Interviewer: The surface this nanobody covers on its target, a bacterial glyoxalase family protein, is mostly loops, with some strand and helix.

The target sequence is MKIDHIALYVKDLEVSKAFYETSFGAKSNELYHNPKTDLHTYFLSFDSGARLEIMWRPNLSERLDKIMNEGLIHLAFSVGSKEAVDALTQKIVNEGYVCFSPPRTTGDGYYESVILDPDGNMVEITI

The starting nanobody is DVQLVESGGGLVQAGGSLRVSCAASGRTSSLLIMGWFRQAPGKEREFVAAILGIYDRTYYADSVKGRFTISRDSAKNTVYLQMNSLKPEDTAVYYCAADRIARSITNRPKRKADYWGQGTQVTVSS

In silico complex, binder last:
């Protein structure tokens, strides 16, 4: 068995779709709209691995989370090399997004940075 | 929609302190980051400080680090800027700004907060 997808509620579907398309090479399906619930979704596919489902509906609760809450903490993208980590991190910062942690070698030997997506979710960029 | 209202500006002597406030009203649950910019006469608006509320992460311009402190009261949807050791160079109109998405504040040329207040004047006499 494998993880088929992970899902996020987002503040703005088109902003989030554009972010993942531009930054991580995502490819989107057609917008799904459930007229009864007003749920709107895209599935974002990448070169391999799980898809990302981004979702919007009316009356979503505001996120009050701090970094040290229990639950899902980040998504991680493997980009192949230290040079690719550095380049992609800088590209995303130049596009006006927050770099939460600049590229560095972690205590357990991984090379990675952390960027925030439009909703403030942590997105790890690693080799 | 969202409205931002600044208060607390005024006249202060060099070396003094002043605290400005920004109260947000309306659909404030959509705001992810709030902060302060300033504009002196004849100069471009410049970044001062910001707070990313969900992570309690603060950011400061180099010119104010160690002298200014940004904080927020989430129950009141209010952001504060405590300005200490004020200099005549700090004289400006201070604008509150807010965004619905997480954007790099220090890498945005005169852009685009989603929302701006009307500003409050701070004057530091020598």
């Amino acid at each position: 068995m494998k993880i088929d997808h992970i899902a996020l509620y987002v503040k703005d579907l088109e902003v989030s779709k554009a972010f993942y398309e531009t930054s991580f090479g995502a490819k989107s399906n057609e917008l799904y709209h459930n007229p009864k619930t007003d749920l709107h979704t895209y599935f974002l596919s990448f070169d391999s691995g799980a898809r990302l489902e981004i979702m919007w509906r009316p009356n979503l609760s505001e996120r009050l989370d701090k970094i040290m809450n229990e639950g899902l903490i980040h998504l991680a993208f493997s980009v192949g090399s230290k040079e690719a980590v550095d380049a992609l991190t800088q590209k995303i910062v130049n596009e006006g997004y927050v770099c939460f942690s600049p590229p560095r070698t972690t205590g357990d030997g991984y090379y990675e940075s952390v960027i925030l997506d439009p909703d403030g979710n942590m997105v790890e960029i690693t080799i | 929609d969202v409205q931002l209202v600044e208060s607390g500006g005024g006249l202060v002597q060099a070396g003094g302190s002043l605290r400005v406030s920004c109260a947000a009203s309306g659909r404030t649950s959509s705001l992810l980051i709030m902060g302060w910019f300033r504009q002196a006469p004849g100069k471009e608006r410049e970044f001062v400080a910001a707070i990313l509320g969900i992570y309690d992460r603060t950011y400061y311009a180099d010119s104010v680090k160690g002298r200014f402190t940004i904080s927020r009261d989430s129950a009141k949807n209010t952001v504060y800027l405590q300005m200490n050791s004020l200099k005549p160079e700090d004289t400006a109109v201070y604008y509150c700004a807010a965004d619905r998405i997480a954007r790099s504040i220090t890498n945005r040329p005169k852009r685009k907060a989603d929302y701006w207040g009307q500003g409050t004047q701070v004057t530091v006499s020598s």

How do they meet?

Designer: Numbering runs sequentially along each chain, without an antibody scheme. The binder's CDR2 loop sets Tyr55 against the target's hydrophobic Ile67, Phe100, Leu116 and Met122. CDR3 hydrogen-bonds to the target's backbone, and CDR1 touches target Glu62 and Asp119. All structures and outcomes here are computed predictions, untested by experiment. Each trial alters the best design so far, the template.

Interviewer: Is arginine in place of Ser29, proline in place of Ala102 and threonine in place of Arg103 an upgrade or a downgrade?

Designer: A predicted downgrade. Binder Ser29 touches target Glu62 and Arg103 only grazes the surface, but Ala102 meets target Leu116 and hydrogen-bonds to Pro118's backbone. Proline lacks the amide hydrogen for that bond, a plausible cause, though the variant cannot be placed reliably.

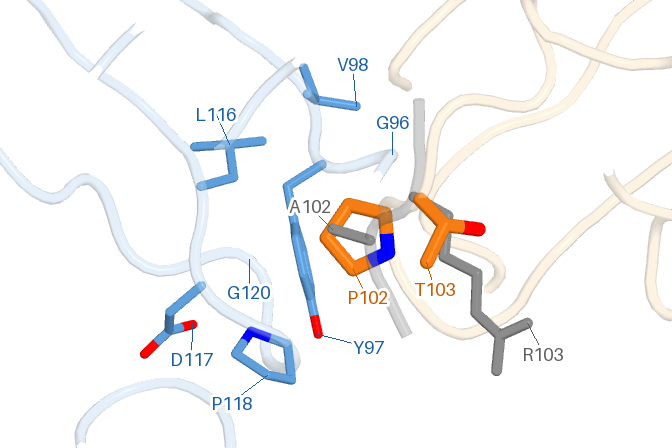
Proline in place of Ala102 and threonine in place of Arg103, old side chains gray and new orange, with target Val98, Leu116 and Pro118 in blue. These views use one predicted model apiece and draw its polar contacts as dashes; some don't hold up in repeat predictions, and the text doesn't count them.

Interviewer: Is histidine in place of both Tyr55 and Arg57 likely to hurt the interaction?

Designer: Yes, it is predicted to hurt. Both original residues lie against target Phe100 and hydrogen-bond to the target's backbone. Shorter histidines may not reach as well, but their placement is uncertain.

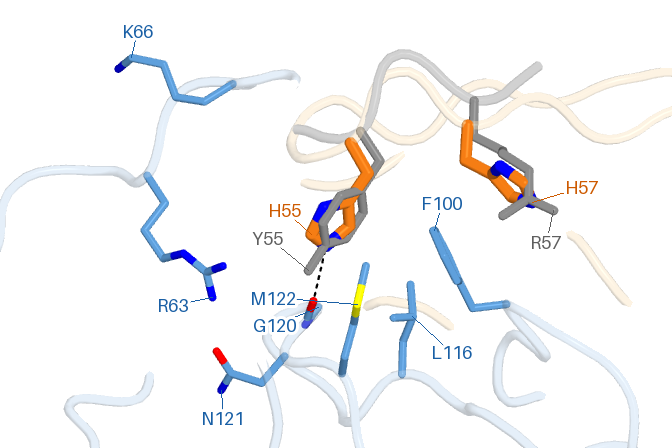
Histidine in place of Tyr55 and Arg57, with target Phe100, Leu116 and Gly120.

Interviewer: Is tyrosine in place of Leu31, with glycine in place of Ala102, bad news?

Designer: Yes, predicted binding suffers, and no dependable pose emerges. Binder Leu31 has no steady contact to lose. Glycine removes the methyl group that meets target Leu116 and may loosen CDR3, though either change could be responsible.

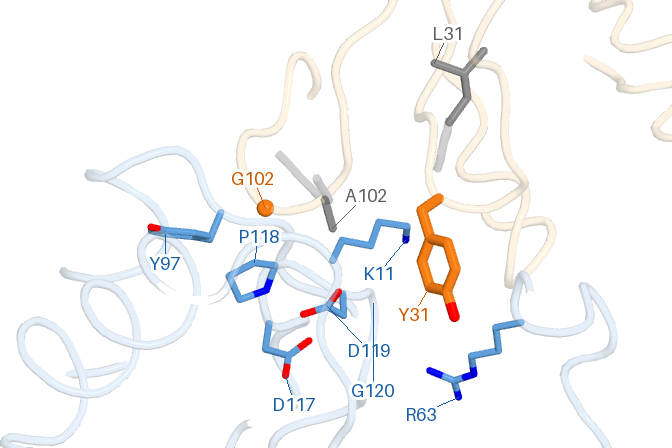
Glycine in place of Ala102 and tyrosine in place of Leu31, with target Lys11, Pro118 and Asp119.

Interviewer: Would you expect glutamate in place of Tyr55 and leucine in place of Arg103 to destabilise the complex?

Designer: Yes, I expect it is destabilised. Binder Arg103 only brushes target Gly96 to Val98, so I suspect the charge introduced at Tyr55's hydrophobic patch. The new contacts are unresolved.

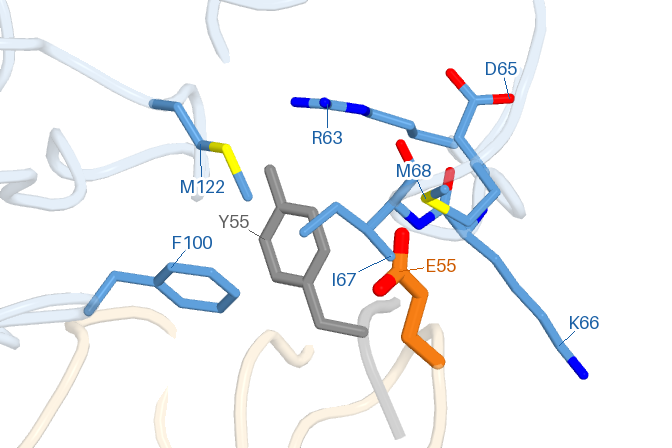
Glutamate in place of Tyr55, laid onto the template's pose, with target Ile67, Phe100 and Met122.

Interviewer: Upgrade or downgrade: arginine in place of Ser29, proline in place of Tyr55 and aspartate in place of Arg103?

Designer: A computed downgrade, with no trustworthy pose. Of these binder residues, Tyr55 has the most contact to lose. Proline probably cannot cover its patch and may bend CDR2, although the other changes could contribute.

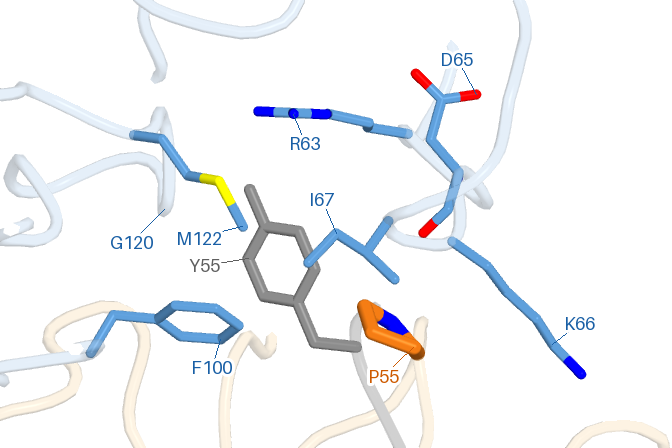
Proline in place of Tyr55, laid onto the template's pose, with target Ile67, Phe100 and Gly120.

Interviewer: Would tyrosine in place of Leu31, phenylalanine in place of Tyr55 and leucine in place of Ile101 hurt?

Designer: Yes, the modelled interaction worsens. Phenylalanine keeps the ring but drops the hydroxyl that bonds to target Gly120, while leucine reshapes the side chain touching target Pro118. Without a reliable pose, the contacts cannot identify the cause.

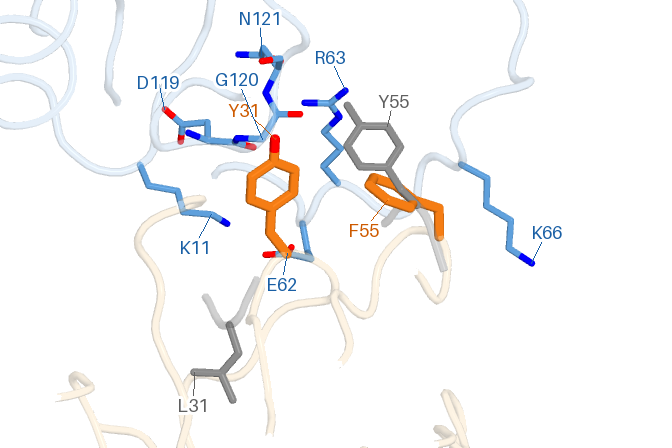
Phenylalanine in place of Tyr55 and tyrosine in place of Leu31, laid onto the template's pose, with target Arg63, Asp119 and Gly120.

Interviewer: Is leucine in place of Gly53, with phenylalanine in place of Ile105, bad news?

Designer: No, good news: predicted binding rises, and both enter the template. Leu53 newly grazes target Asp65, while binder position 105 has no steady contact either way. Binder Tyr55 loses its packing with target Ile67, as does Ser104 with target Gly96 and Tyr97. The contacts leave this gain unexplained.

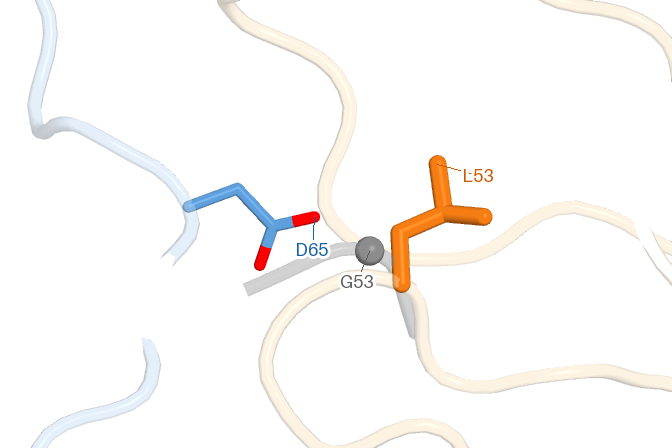
Leucine in place of Gly53, with target Asp65.

Interviewer: Would lysine in place of Tyr55 and valine in place of Ile101 destabilise the complex?

Designer: Yes, severely in the prediction, leaving no clear pose. Lysine offers a flexible, charged chain where a ring covers target Phe100, Leu116 and Met122, probably a poor match. Valine also offers less surface to target Pro118.

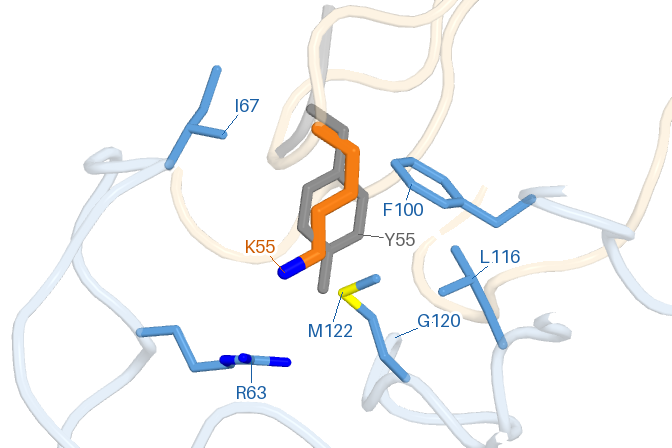
Lysine in place of Tyr55, with target Phe100, Leu116 and Met122.

Interviewer: Is glutamate in place of Tyr55, with threonine in place of Ser104, an upgrade or a downgrade?

Designer: A large predicted downgrade, with uncertain geometry. Branched threonine might disturb the backbone bond from binder position 104 to target Gly96. However, either charge at 55 now accompanies losses, suggesting that the patch needs a nonpolar partner.

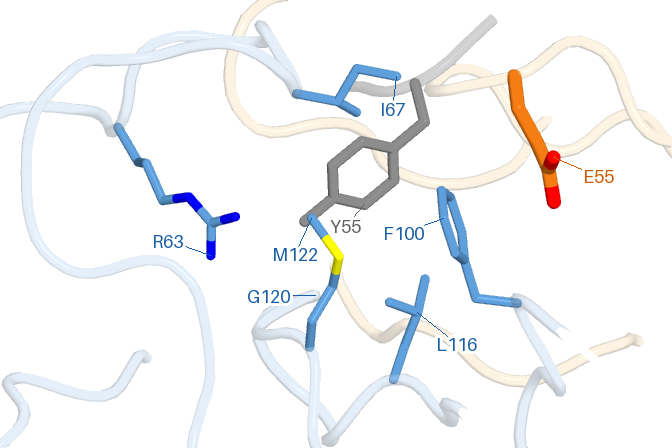
Glutamate in place of Tyr55, with target Arg63, Phe100 and Leu116.

Interviewer: Is asparagine in place of Tyr55, with isoleucine in place of Arg57, likely to hurt?

Designer: Yes, it is expected to hurt badly. No convincing pose remains once both the ring and the arginine leave target Phe100. Asparagine is neutral but small and polar, so avoiding charge may not be enough.

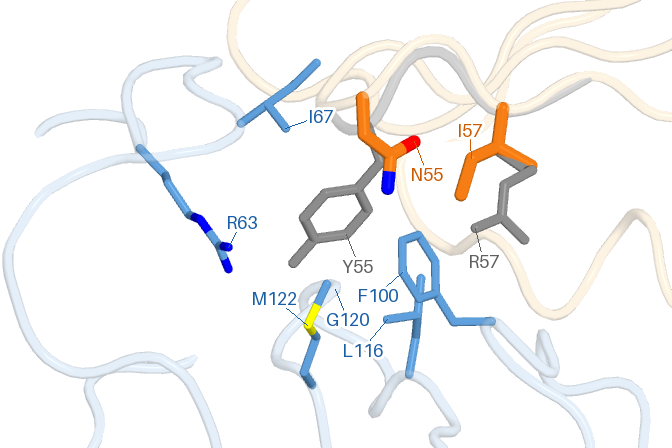
Asparagine in place of Tyr55 and isoleucine in place of Arg57, laid onto the template's pose, with target Phe100, Leu116 and Met122.

Interviewer: Is proline in place of Ser29, with phenylalanine in place of Tyr55, bad news?

Designer: No, it's neutral news: predicted binding is about the same, and the template stays. Proline only skims target Glu62. Phenylalanine loses the bond to target Gly120 but keeps the hydrophobic contacts and adds Ile67, suggesting that the ring matters more than the hydroxyl.

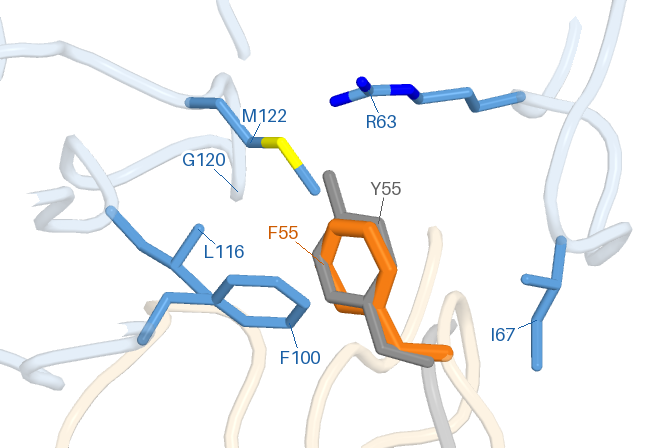
Phenylalanine in place of Tyr55, with target Ile67, Phe100, Leu116 and Met122.

Interviewer: Would threonine in place of Ile54 and phenylalanine in place of Tyr59 destabilise the complex?

Designer: Yes, the modelled complex is less stable. Ile54 rests against target Gly120, whereas threonine merely brushes Lys66 and Ile67. Either ring at binder position 59 just grazes target Val98 and Cys99. The lost isoleucine packing seems the likelier cause, even though Tyr55 regains target Ile67.

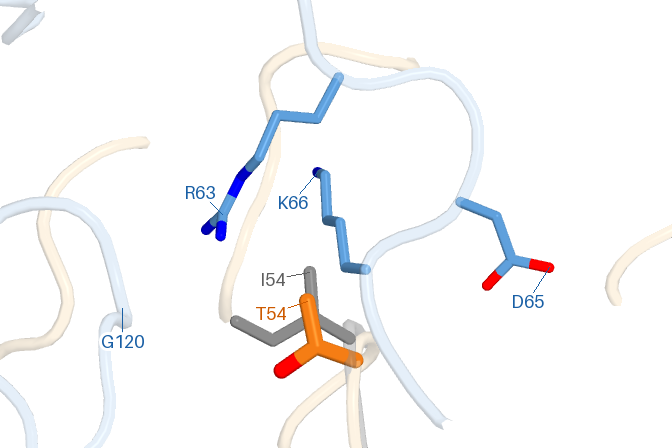
Threonine in place of Ile54, with target Lys66 and Gly120.

Interviewer: Take isoleucine in place of Leu52, asparagine in place of Ser104, proline in place of Arg108 and glycine in place of Lys110. Upgrade or downgrade?

Designer: A predicted upgrade, and all four join the template. Asn104 keeps serine's backbone bond to target Gly96 and contact with Val98, adding packing against Gly96 and Tyr97 and a hydrogen bond to Tyr97's backbone. Its amide plausibly suits that exposed loop, though its effect is not isolated. In the binder, Ile52 keeps leucine's contacts, position 108 still has no steady partner, and Gly110 scarcely reaches the target.

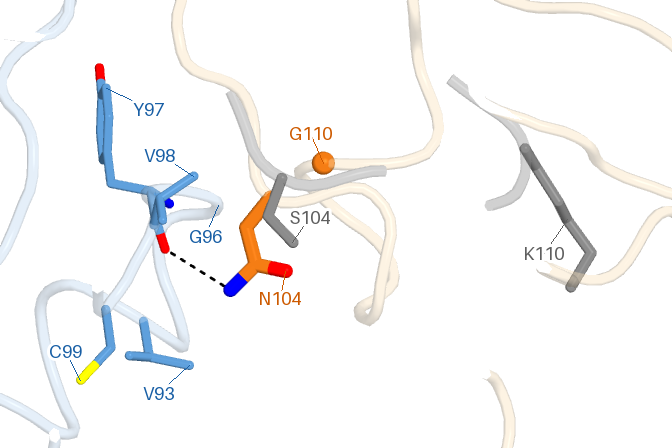
Asparagine in place of Ser104 and glycine in place of Lys110, with target Gly96, Tyr97 and Val98.

Interviewer: Would threonine in place of Ser30 and serine in place of Leu32 hurt?

Designer: Yes, predicted binding falls. Binder Thr30, Ser32 and Arg100 all gain hydrogen bonds to target Lys11, but leucine's packing against target Asp119 disappears. Surface hydrogen bonds compete with water and may not repay that loss.

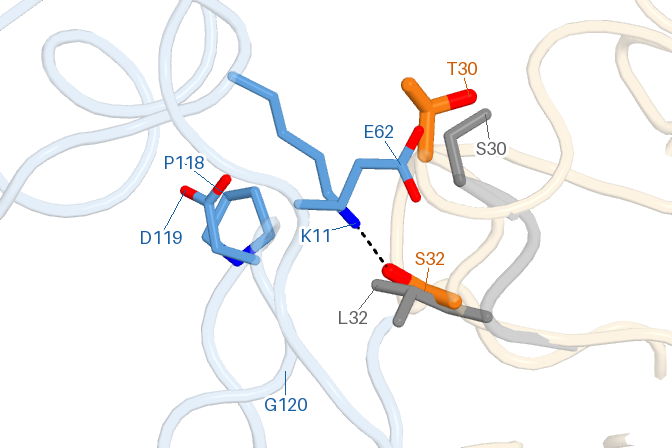
Serine in place of Leu32 and threonine in place of Ser30, with target Lys11 and Asp119.

Interviewer: Are threonine in place of Ile33, methionine in place of Arg57 and proline in place of Lys112 bad news?

Designer: No, computed binding rises, making this the template. Methionine gives up arginine's bond to the backbone of target Phe100 but lies against both Phe100 and Val98, plausibly a better nonpolar match. Binder positions 33 and 112 make no steady contact before or after, yet could shape the loops. Elsewhere, binder Ser30 gains a backbone bond to target Lys11 and Asn107 meets target Asn94, while Ile52 leaves target Leu116 and Asn104 leaves target Val98.

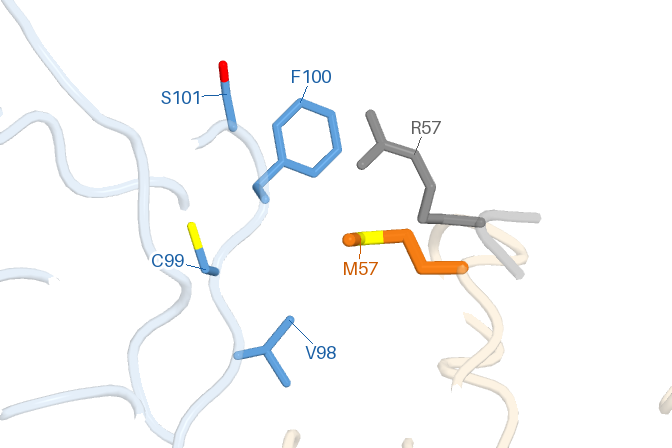
Methionine in place of Arg57, with target Val98 and Phe100.

Interviewer: Would alanine in place of Tyr59 and phenylalanine in place of Ile101 destabilise the complex?

Designer: No, it is predicted to be stabilised, and both are kept. Ile101 touches only target Pro118, whereas the larger ring also reaches Lys11, Asp12 and Val15, the likeliest source of the gain. Alanine gives up tyrosine's contact with target Val98, which binder Asn104 now touches again.

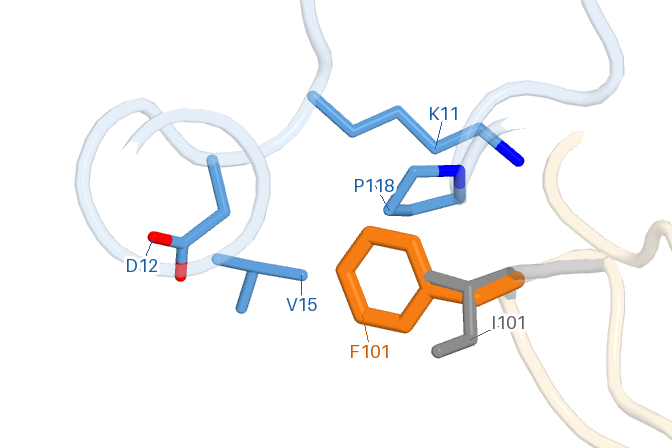
Phenylalanine in place of Ile101, with target Lys11, Asp12, Val15 and Pro118.

Interviewer: Which design is best overall?

Designer: This last template, predicted to be far better than the start, with a confidently modelled interface.

Its sequence is DVQLVESGGGLVQAGGSLRVSCAASGRTSSLLTMGWFRQAPGKEREFVAAIILIYDMTAYADSVKGRFTISRDSAKNTVYLQMNSLKPEDTAVYYCAADRFARNFTNPPGRPADYWGQGTQVTVSS

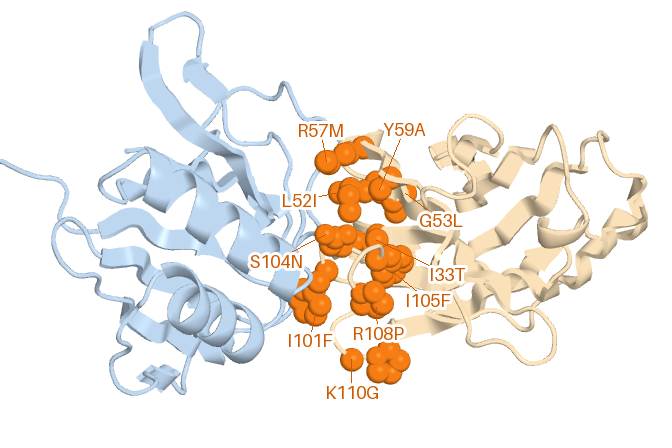
The whole final complex, target pale blue and binder pale orange, with side chains that differ from the start as orange spheres.

Interviewer: What does this target want from a binder?

Designer: The predictions favor an aromatic ring, tyrosine or phenylalanine, at binder position 55, over target Ile67, Phe100, Leu116 and Met122, flanked by the binder's nonpolar Ile54 and Met57. In CDR3 they favor phenylalanine at 101 reaching target Val15 and Pro118, alanine at 102 preserving the backbone bond, and asparagine at 104 bonding to the target's loop at Gly96 and Tyr97. In CDR1 they favor keeping Leu32 against target Asp119.

Because the changes come in groups, each preference is an inference. The predictions argue against charged or smaller polar residues or proline at 55, proline or glycine at 102, and trading the packing at 32 or 54 for small polar side chains.